# Editing a nanobody against Cas2

The target is the CRISPR-associated protein Cas2 from Gammaproteobacteria.

Target sequence: MATYLVMYDLVKHKDYNRLIEQIKTYPKWARPLESVWIIVCDQSSAEVRDHLMKFIDADDKLLVVKSGNYGAWKGITTTVSDWMKNNL

Starting nanobody, numbered sequentially along its chain: QVQLVESGGGLVQAGGSLRLSCAASGRTDSIGTMAWFRQAPGKEREFVAAVLWSGSTYYADSVKGRFTISRDNAKNTVFLQMNSLKPEDTAVYYCAASEVNDALYTTEEYDYWGQGTQVTVSS

Folding the sequences together gives this model.
């Protein structure tokens, strides 16, 4: 299992909802920011990118980065904060 | 913000059935686990059932085989089908939703709560 940050920059349209639904298919996830999700899965970063890029447009941006196991944050809910402490 | 609104509570005879519904509205994209808790007078709020975004379900031992939780992800709605009701099921039933997808048994894992709906089971 590895933890990834999934980050995107999307143009407004219906494909946004499709991307979110696909992110939610991963075994564990949280959404600390509007365009940032954290997921835990057995796939590589390239495999996650290849899966999710099918659900965005050609002019959208997608970035998948493996967690370095450390982080600092501000203004995130207690539930997501506790989750991140346990899963980054 | 997410708002949760329960419905379907009421008075029912022992052995009867009720179906609770809870609709989520607002910024629902981040909702993972949805759940039902209940609180009887003089008792702590206790876990009843949870359903993950994937559809996986979890139940308190006291309700297994009698209660069924389900959800409609398109409508952001969770349901609790309560069969073979007993007087000890009498409580206020609360809908809950979490911003993570692996919340289960504890109230601290849930970010949003409904106002509650009364279920009363008479003998």
């Amino acid at each position: 299992m590895a933890t990834y940050l999934v980050m995107y920059d999307l143009v407004k349209h219906k494909d946004y909802n499709r991307l979110i639904e696909q992110i939610k298919t991963y075994p564990k996830w949280a959404r600390p920011l509007e365009s940032v999700w954290i997921i835990v899965c057995d796939q590589s970063s390239a495999e996650v990118r290849d899966h999710l890029m099918k659900f965005i447009d050609a002019d959208d941006k997608l970035l998948v980065v493996k967690s370095g196991n450390y982080g600092a944050w501000k203004g995130i809910t207690t539930t997501v904060s506790d989750w991140m402490k346990n899963n980054l | 913000q997410v708002q949760l609104v329960e419905s379907g509570g009421g008075l029912v005879q022992a052995g009867g059935s009720l179906r609770l519904s809870c609709a989520a509205s607002g910024r629902t994209d981040s909702i993972g686990t949805m759940a039902w808790f209940r609180q009887a007078p003089g008792k702590e709020r206790e876990f009843v059932a949870a359903v993950l975004w994937s559809g996986s379900t979890y139940y308190a031992d006291s309700v297994k085989g009698r209660f069924t939780i389900s959800r409609d992800n398109a409508k952001n709605t969770v349901f609790l089908q309560m069969n073979s009701l007993k007087p000890e099921d009498t409580a206020v039933y609360y809908c809950a939703a979490s911003e993570v997808n692996d919340a289960l048994y504890t109230t601290e894992e849930y970010d949003y709560w409904g106002q509650g709906t009364q279920v009363t089971v008479s003998s």

All structures here are computed, so read every effect on binding as a prediction, not a measurement.

## D29Q

Problem: What happens when the binder's Asp29, in CDR1, becomes glutamine?

Solution: Predicted binding is about the same, and the starting design remains the running best. Gln29 keeps the packing on target Ile20 and the backbone hydrogen bond to target Lys24. An added hydrogen bond to target Asn17 brings no evident benefit.

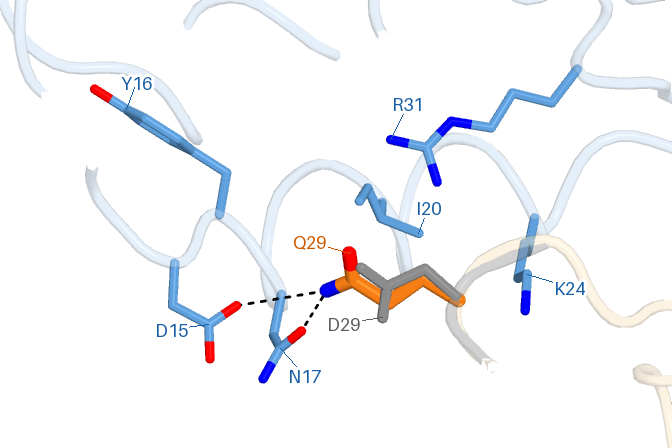
D29Q near target Asn17, Ile20 and Lys24, with the old side chain gray, the new one orange and target residues blue. The close-ups each come from a single predicted structure, whose polar contacts are dashed; the text follows the consensus of the predictions, so the two can differ.

## N101G

Problem: How does removing the side chain of Asn101, in CDR3, affect the binder?

Solution: The candidate is predicted to bind more tightly and becomes the running best. Asn101 lies against target Lys28 and Trp29 and hydrogen-bonds to the target backbone at Pro27 and Trp29. Gly101 makes only a backbone-to-backbone bond with Trp29, and binder Asp29 stops packing against target Ile20. These losses do not explain the gain, though asparagine may fit the site awkwardly.

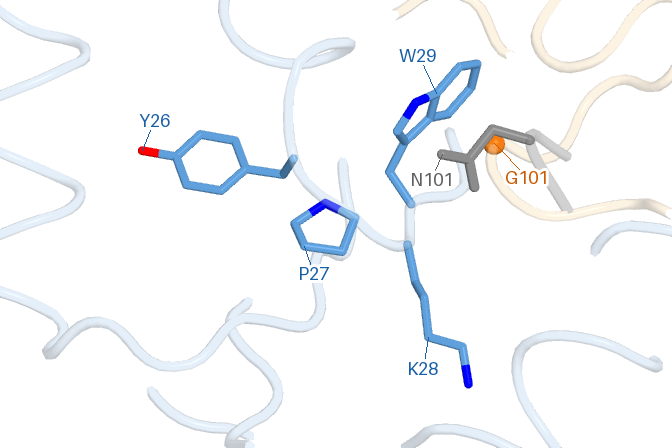
N101G beside target Pro27, Lys28 and Trp29.

## S30D

Problem: What does a negative charge do at CDR1 position 30?

Solution: The predicted effect is neutral, so Ser30 stays. Its hydrogen bond to target Arg31 becomes a salt bridge, and binder Glu99 gains a hydrogen bond to target Thr77. The cost of stripping water from the charges may cancel their attraction.

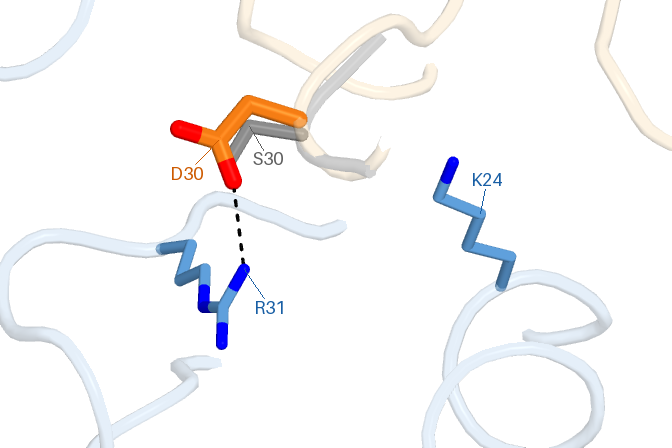
S30D with target Lys24 and Arg31.

## I31W + E109I

Problem: How does the binder fare with tryptophan at 31 in CDR1 and isoleucine at 109 in CDR3?

Solution: It is predicted to bind more weakly, and both edits are dropped. Position 31 keeps its backbone bond to target Lys24, and 109 still only grazes target Thr79. Binder Val100 and Asp102 gain packing, but Ser30 loses its hydrogen bond to target Arg31. The bulky tryptophan may disturb its neighbor, although neither edit is tested alone.

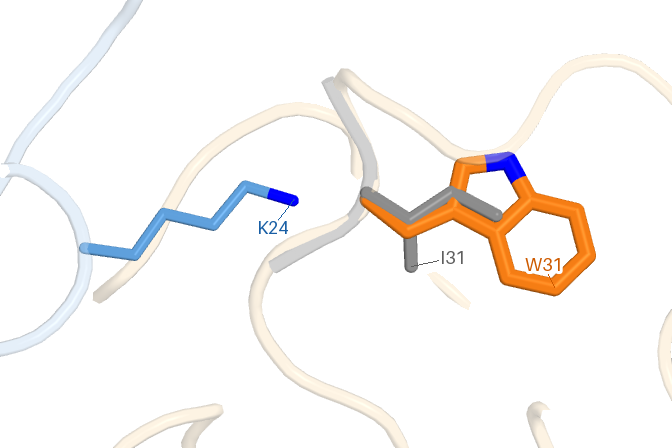
I31W next to target Lys24.

## S98D

Problem: What follows when Ser98 in CDR3 becomes aspartate?

Solution: The predicted effect is strongly negative, so serine stays. Ser98 has only glancing contact with target Thr79, yet the candidate cannot be placed reliably on the target. Perhaps a larger, charged group upsets the shape of CDR3.

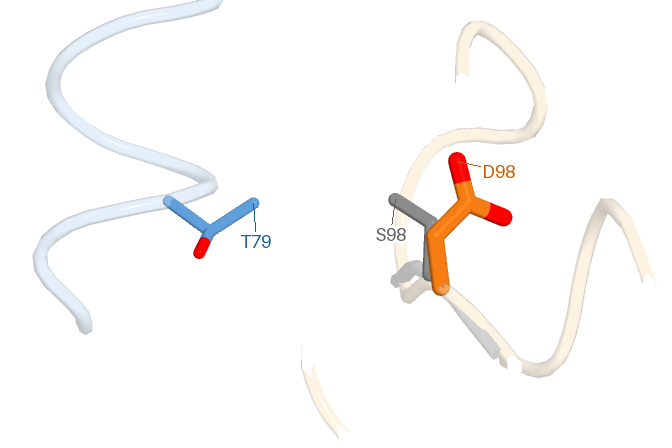
S98D near target Thr79.

## D29M + E109H

Problem: What if two binder acids, Asp29 and Glu109, become methionine and histidine?

Solution: This candidate is expected to be a much weaker binder and is set aside. In the running best, Asp29 hydrogen-bonds to target Tyr16 and forms a salt bridge with target Arg31. Met29 trades both for packing against target Ile20, keeping the backbone bond, while 109 remains marginal to target Thr79. Lost polar contacts or lost negative charge may matter, but the edits cannot be separated.

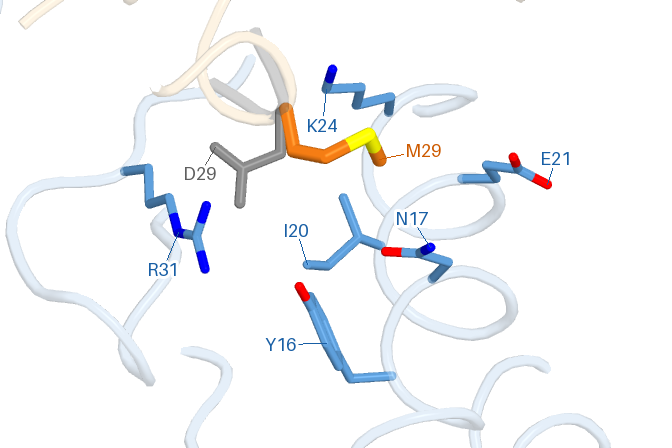
D29M among target Tyr16, Ile20, Lys24 and Arg31.

## E99A + E108I

Problem: How does swapping two CDR3 glutamates for nonpolar residues play out?

Solution: Predicted binding hardly moves, and the running best stands. Position 99 brushes target Trp29 and Val80 before and after, as 108 does target Thr79. Neither glutamate has a firm contact to lose, which probably explains the tolerance.

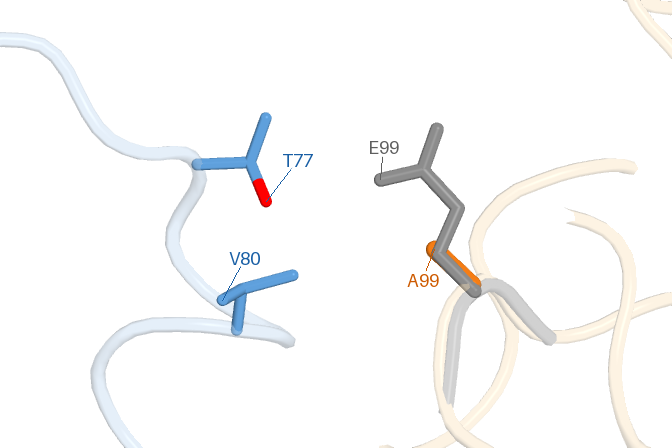
E99A near target Thr77 and Val80.

## R27K + G32Y

Problem: What comes of lysine at 27 and tyrosine at 32, both in CDR1?

Solution: The pair is predicted to impair binding severely and is discarded. Beforehand, Arg27 forms a salt bridge with target Glu34, and Gly32 lightly touches target Trp29. Afterward, no dependable binding geometry emerges. Lysine keeps the charge but has less reach, and tyrosine may not fit where glycine sits; either could contribute.

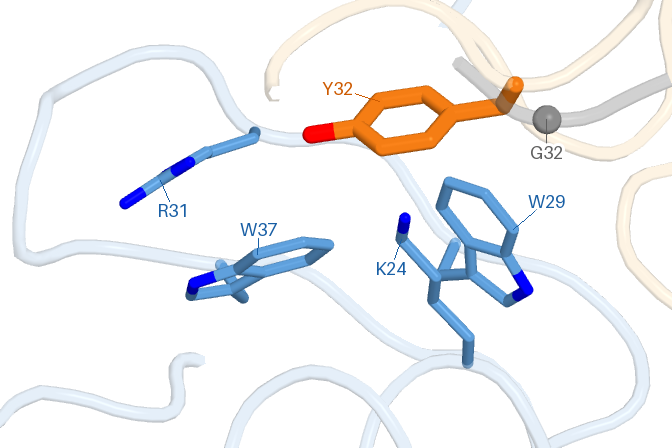
G32Y with target Trp29, Arg31 and Trp37.

## L52T + G101Q

Problem: What is the effect of threonine at 52 in CDR2 with glutamine at 101 in CDR3?

Solution: The predicted effect is positive, and both edits enter the running best. Gln101 keeps the backbone bond with target Trp29, packs against that residue and hydrogen-bonds to the target backbone at Lys24 and Tyr26. Binder Ser54, Val100 and Asp102 gain packing on target Thr25, Ala30 and Trp83, respectively.

Glutamine is one carbon longer than the original asparagine, which may bring its amide to better-placed partners. Position 52 makes no lasting target contact in either form, but an indirect contribution from L52T remains possible.

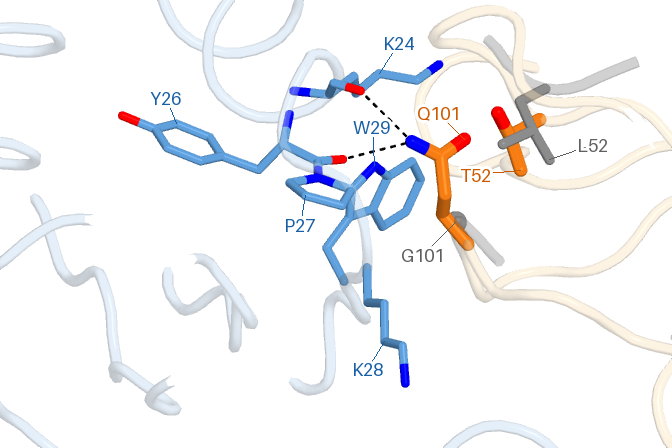
L52T + G101Q with target Lys24, Tyr26 and Trp29.

## D29E + D111N

Problem: What happens with a longer acid at 29 in CDR1 and an amide at 111 in CDR3?

Solution: The candidate is about level by the score and is not adopted. Glu29 keeps the backbone bond to target Lys24 but loses the salt bridge to target Arg31. Asn111 packs against and hydrogen-bonds to target Thr79 just as aspartate does, suggesting that this contact needs no charge.

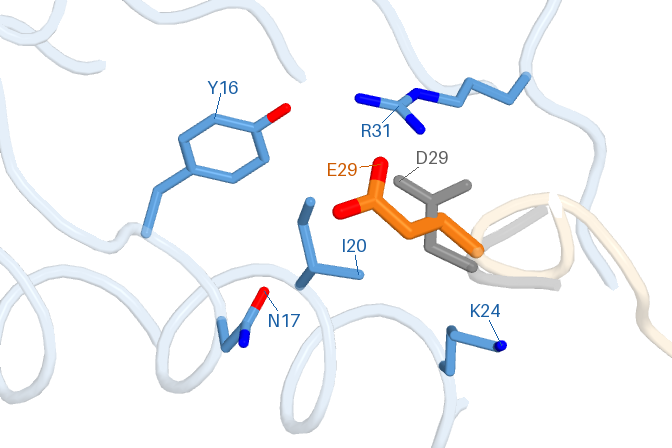
D29E near target Lys24 and Arg31.

## S54E + D102H

Problem: How does the binder respond to glutamate at 54 in CDR2 and histidine at 102 in CDR3?

Solution: It is predicted to bind far more weakly, so neither edit is kept. Position 54 still rests on target Thr25. His102 packs against target Lys28 and Trp83 but lacks aspartate's salt bridge to the lysine and hydrogen bond to the tryptophan. That loss is a plausible cause, though the new charge at 54 may also count.

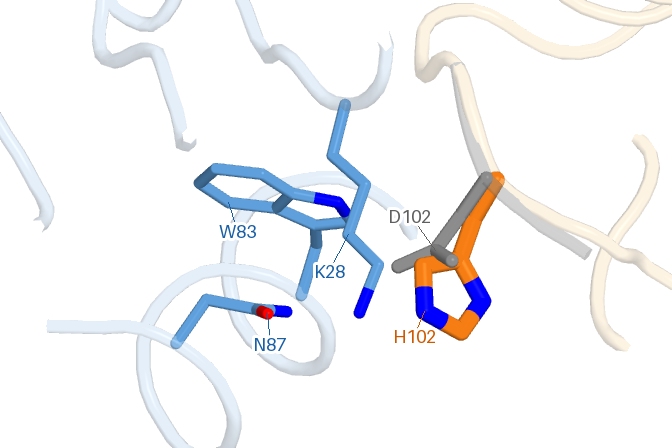
D102H beside target Lys28, Trp83 and Asn87.

## S30I + S54D

Problem: What if the binder's Ser30 becomes isoleucine and its Ser54 becomes aspartate?

Solution: The result is far inferior by the score, and both serines stay. Ile30 has no hydroxyl to bond with target Arg31, and Asp54 loses the packing on target Thr25. Binder Arg27 also comes close to target Arg31, a like charge. Any of these changes could contribute.

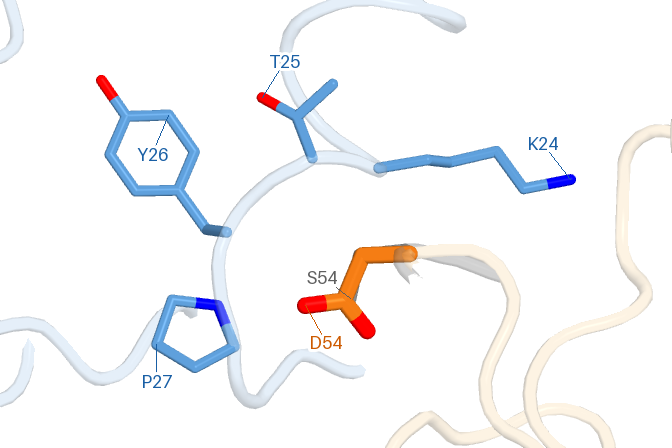
S54D near target Lys24, Thr25 and Pro27.

## R27F + W53R

Problem: What results from phenylalanine at 27 in CDR1 and arginine at 53 in CDR2?

Solution: A much weaker binder is expected, and the running best is unchanged. The modeled complex is too uncertain to show new contacts. Phenylalanine cannot reproduce Arg27's salt bridge with target Glu34. Trp53 lies against target Glu21 and Lys24, and an arginine there might be repelled by the lysine.

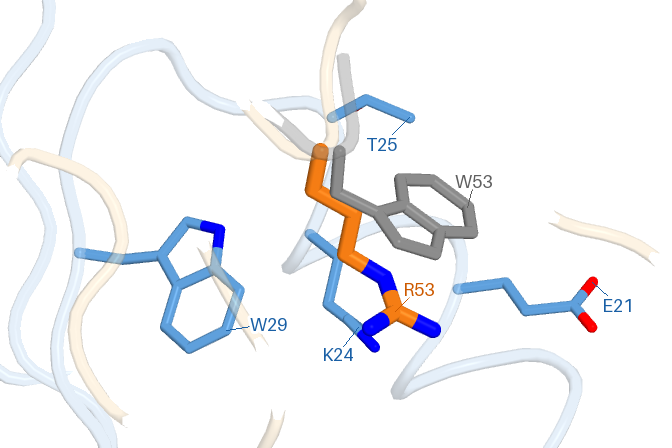
W53R laid onto the running best's pose, with target Glu21, Lys24 and Thr25.

## E99Y + Q101W

Problem: How do aromatic side chains at CDR3 positions 99 and 101 perform?

Solution: They are predicted to impair binding greatly and are not carried forward. The candidate finds no trustworthy placement. Glu99 has only faint contacts to give up, whereas replacing Gln101 removes the amide that bonds to the target backbone at Lys24 and Tyr26. Since glycine is tolerated at 101, crowding by one or both rings seems likelier than lost bonds alone.

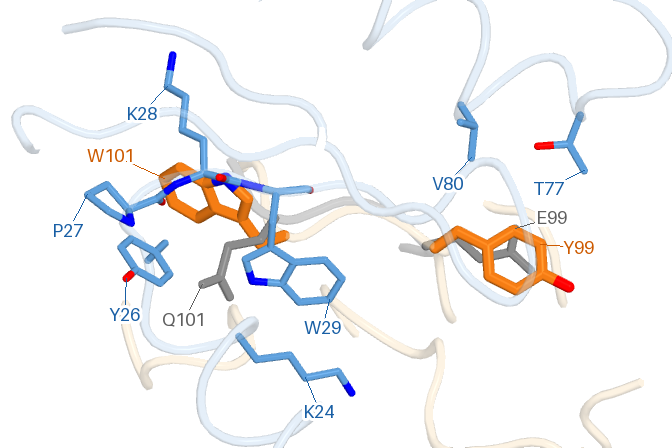
E99Y + Q101W with target Lys24, Tyr26, Trp29, Thr77 and Val80.

## D29Q + E99L

Problem: What does glutamine at binder position 29 do alongside leucine at 99?

Solution: No real change in binding is predicted, so the running best holds. Gln29 gives up the salt bridge to target Arg31 while keeping the backbone bond to target Lys24. Leu99 packs against target Thr77 and Val80, which glutamate only skims. The changes may offset each other, or both may matter little, as earlier candidates suggest.

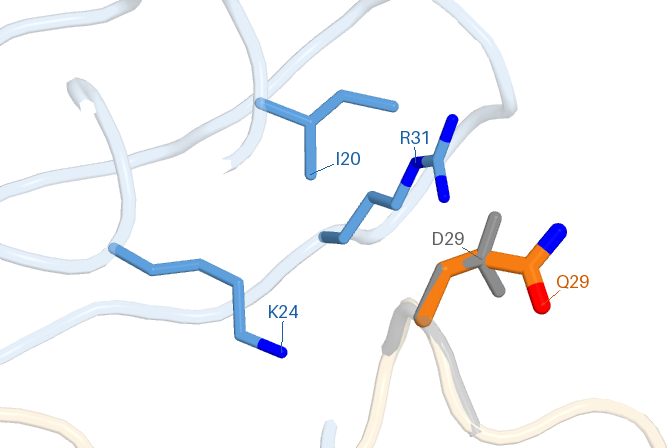
D29Q with target Ile20, Lys24 and Arg31.

## D102E

Problem: What happens when the acid at CDR3 position 102 grows by one carbon?

Solution: The predicted effect is negative, and Asp102 stays. Glu102 retains the salt bridge with target Lys28, the hydrogen bond to target Trp83 and the packing on both, so the contacts do not explain the decline. The longer chain may pay in strain or lost flexibility to reach the same partners.

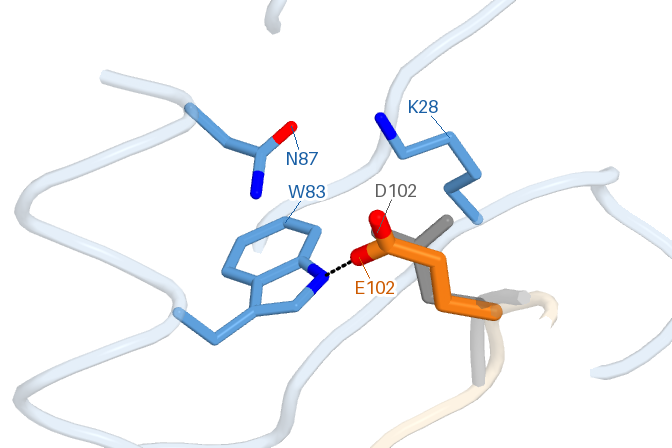
D102E beside target Lys28, Trp83 and Asn87.

## W53Y + E109D

Problem: How does a smaller aromatic at 53 in CDR2 combine with a shorter acid at 109 in CDR3?

Solution: The pair is predicted to improve binding, and this candidate becomes the running best. Tyr53 still lies against target Lys24 but no longer against target Glu21. Asp109, like glutamate, only grazes target Thr79, while binder Thr28 gains a backbone hydrogen bond to target Lys24. The smaller ring may let CDR1 settle around that lysine, but neither edit can be credited alone.

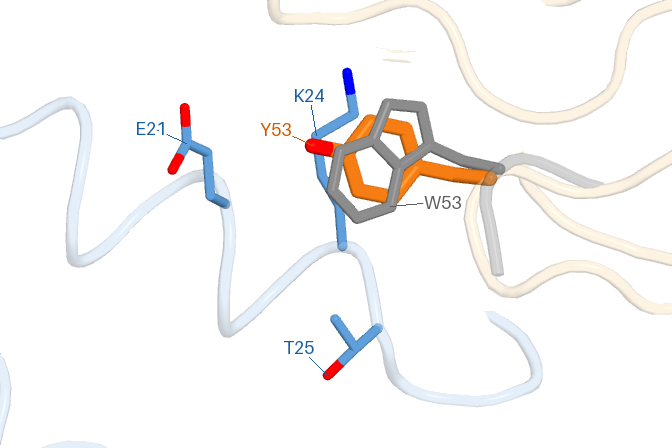
W53Y near target Glu21, Lys24 and Thr25.

## V100L + D102T

Problem: What do leucine at 100 and threonine at 102 do in CDR3?

Solution: The candidate is predicted to bind much more weakly and is dropped. Leu100 covers the same target residues as valine: Ala30, Thr79, Val80 and Trp83. Thr102 still packs against target Lys28 but loses the salt bridge and its hold on Trp83, and binder Glu99 loses a hydrogen bond to target Thr77. This fits a preference for aspartate at 102, although leucine's bulk may add to the cost.

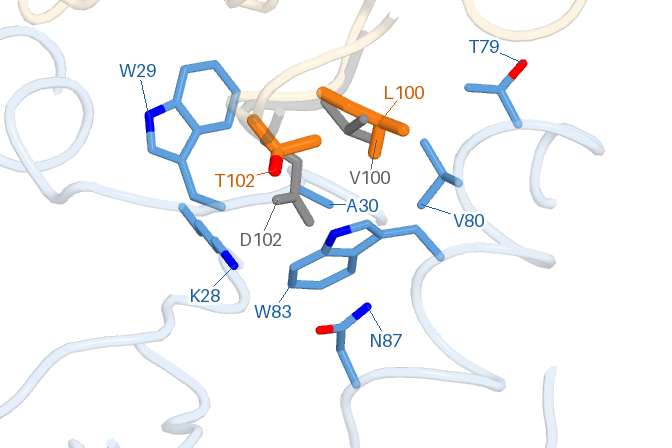
V100L + D102T with target Lys28, Ala30, Thr79, Val80 and Trp83.

## G32F

Problem: What is the effect of replacing Gly32 in CDR1 with phenylalanine?

Solution: The candidate is markedly inferior by the score, so glycine stays. Gly32 just reaches target Trp29, and with phenylalanine the binder has no convincing position on the target. Together with the earlier tyrosine candidate, this suggests that the site lacks room for a ring or needs glycine's backbone freedom.

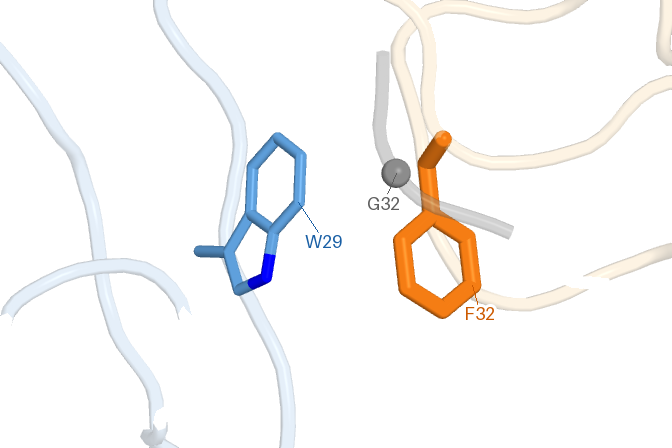
G32F next to target Trp29.

## The resulting design

The best design overall carries L52T + W53Y + N101Q + E109D, with position 101 changing by way of glycine. It is predicted to bind far more tightly than the start, and its interface is modeled with confidence.

Final sequence: QVQLVESGGGLVQAGGSLRLSCAASGRTDSIGTMAWFRQAPGKEREFVAAVTYSGSTYYADSVKGRFTISRDNAKNTVFLQMNSLKPEDTAVYYCAASEVQDALYTTEDYDYWGQGTQVTVSS

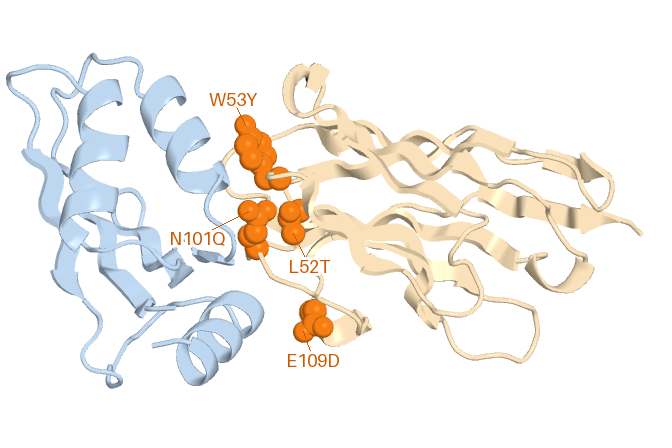
The final complex, with the target pale blue, the binder pale orange and side chains that differ from the start as orange spheres.

## What this target wants from a binder

The predictions favor a closely fitted CDR3. Binder Val100 supplies nonpolar packing against target Ala30, Thr79, Val80 and Trp83. At 101, the best designs use glutamine, whose amide reaches the target backbone at Lys24 and Tyr26. At 102 they use aspartate, a short acid that engages target Lys28 and Trp83; even glutamate is inferior. At 111, either aspartate or asparagine can hydrogen-bond to target Thr79.

In the other loops, the favored design surrounds target Lys24 with backbone bonds from binder Thr28, Asp29 and Ile31 and the ring of Tyr53. It keeps a positive Arg27 for target Glu34, a polar residue at 30 for target Arg31 and a small serine at 54 against target Thr25. Much of this evidence comes from paired edits.

The predictions disfavor a ring at binder position 32, aspartate at 98 and replacing Asp102. Less certainly, they disfavor tryptophan at 31 or 101, acids at 54 and losing the acid at 109. Positions 29 and 99 accept several side chains, but extra contacts there bring no predicted gain.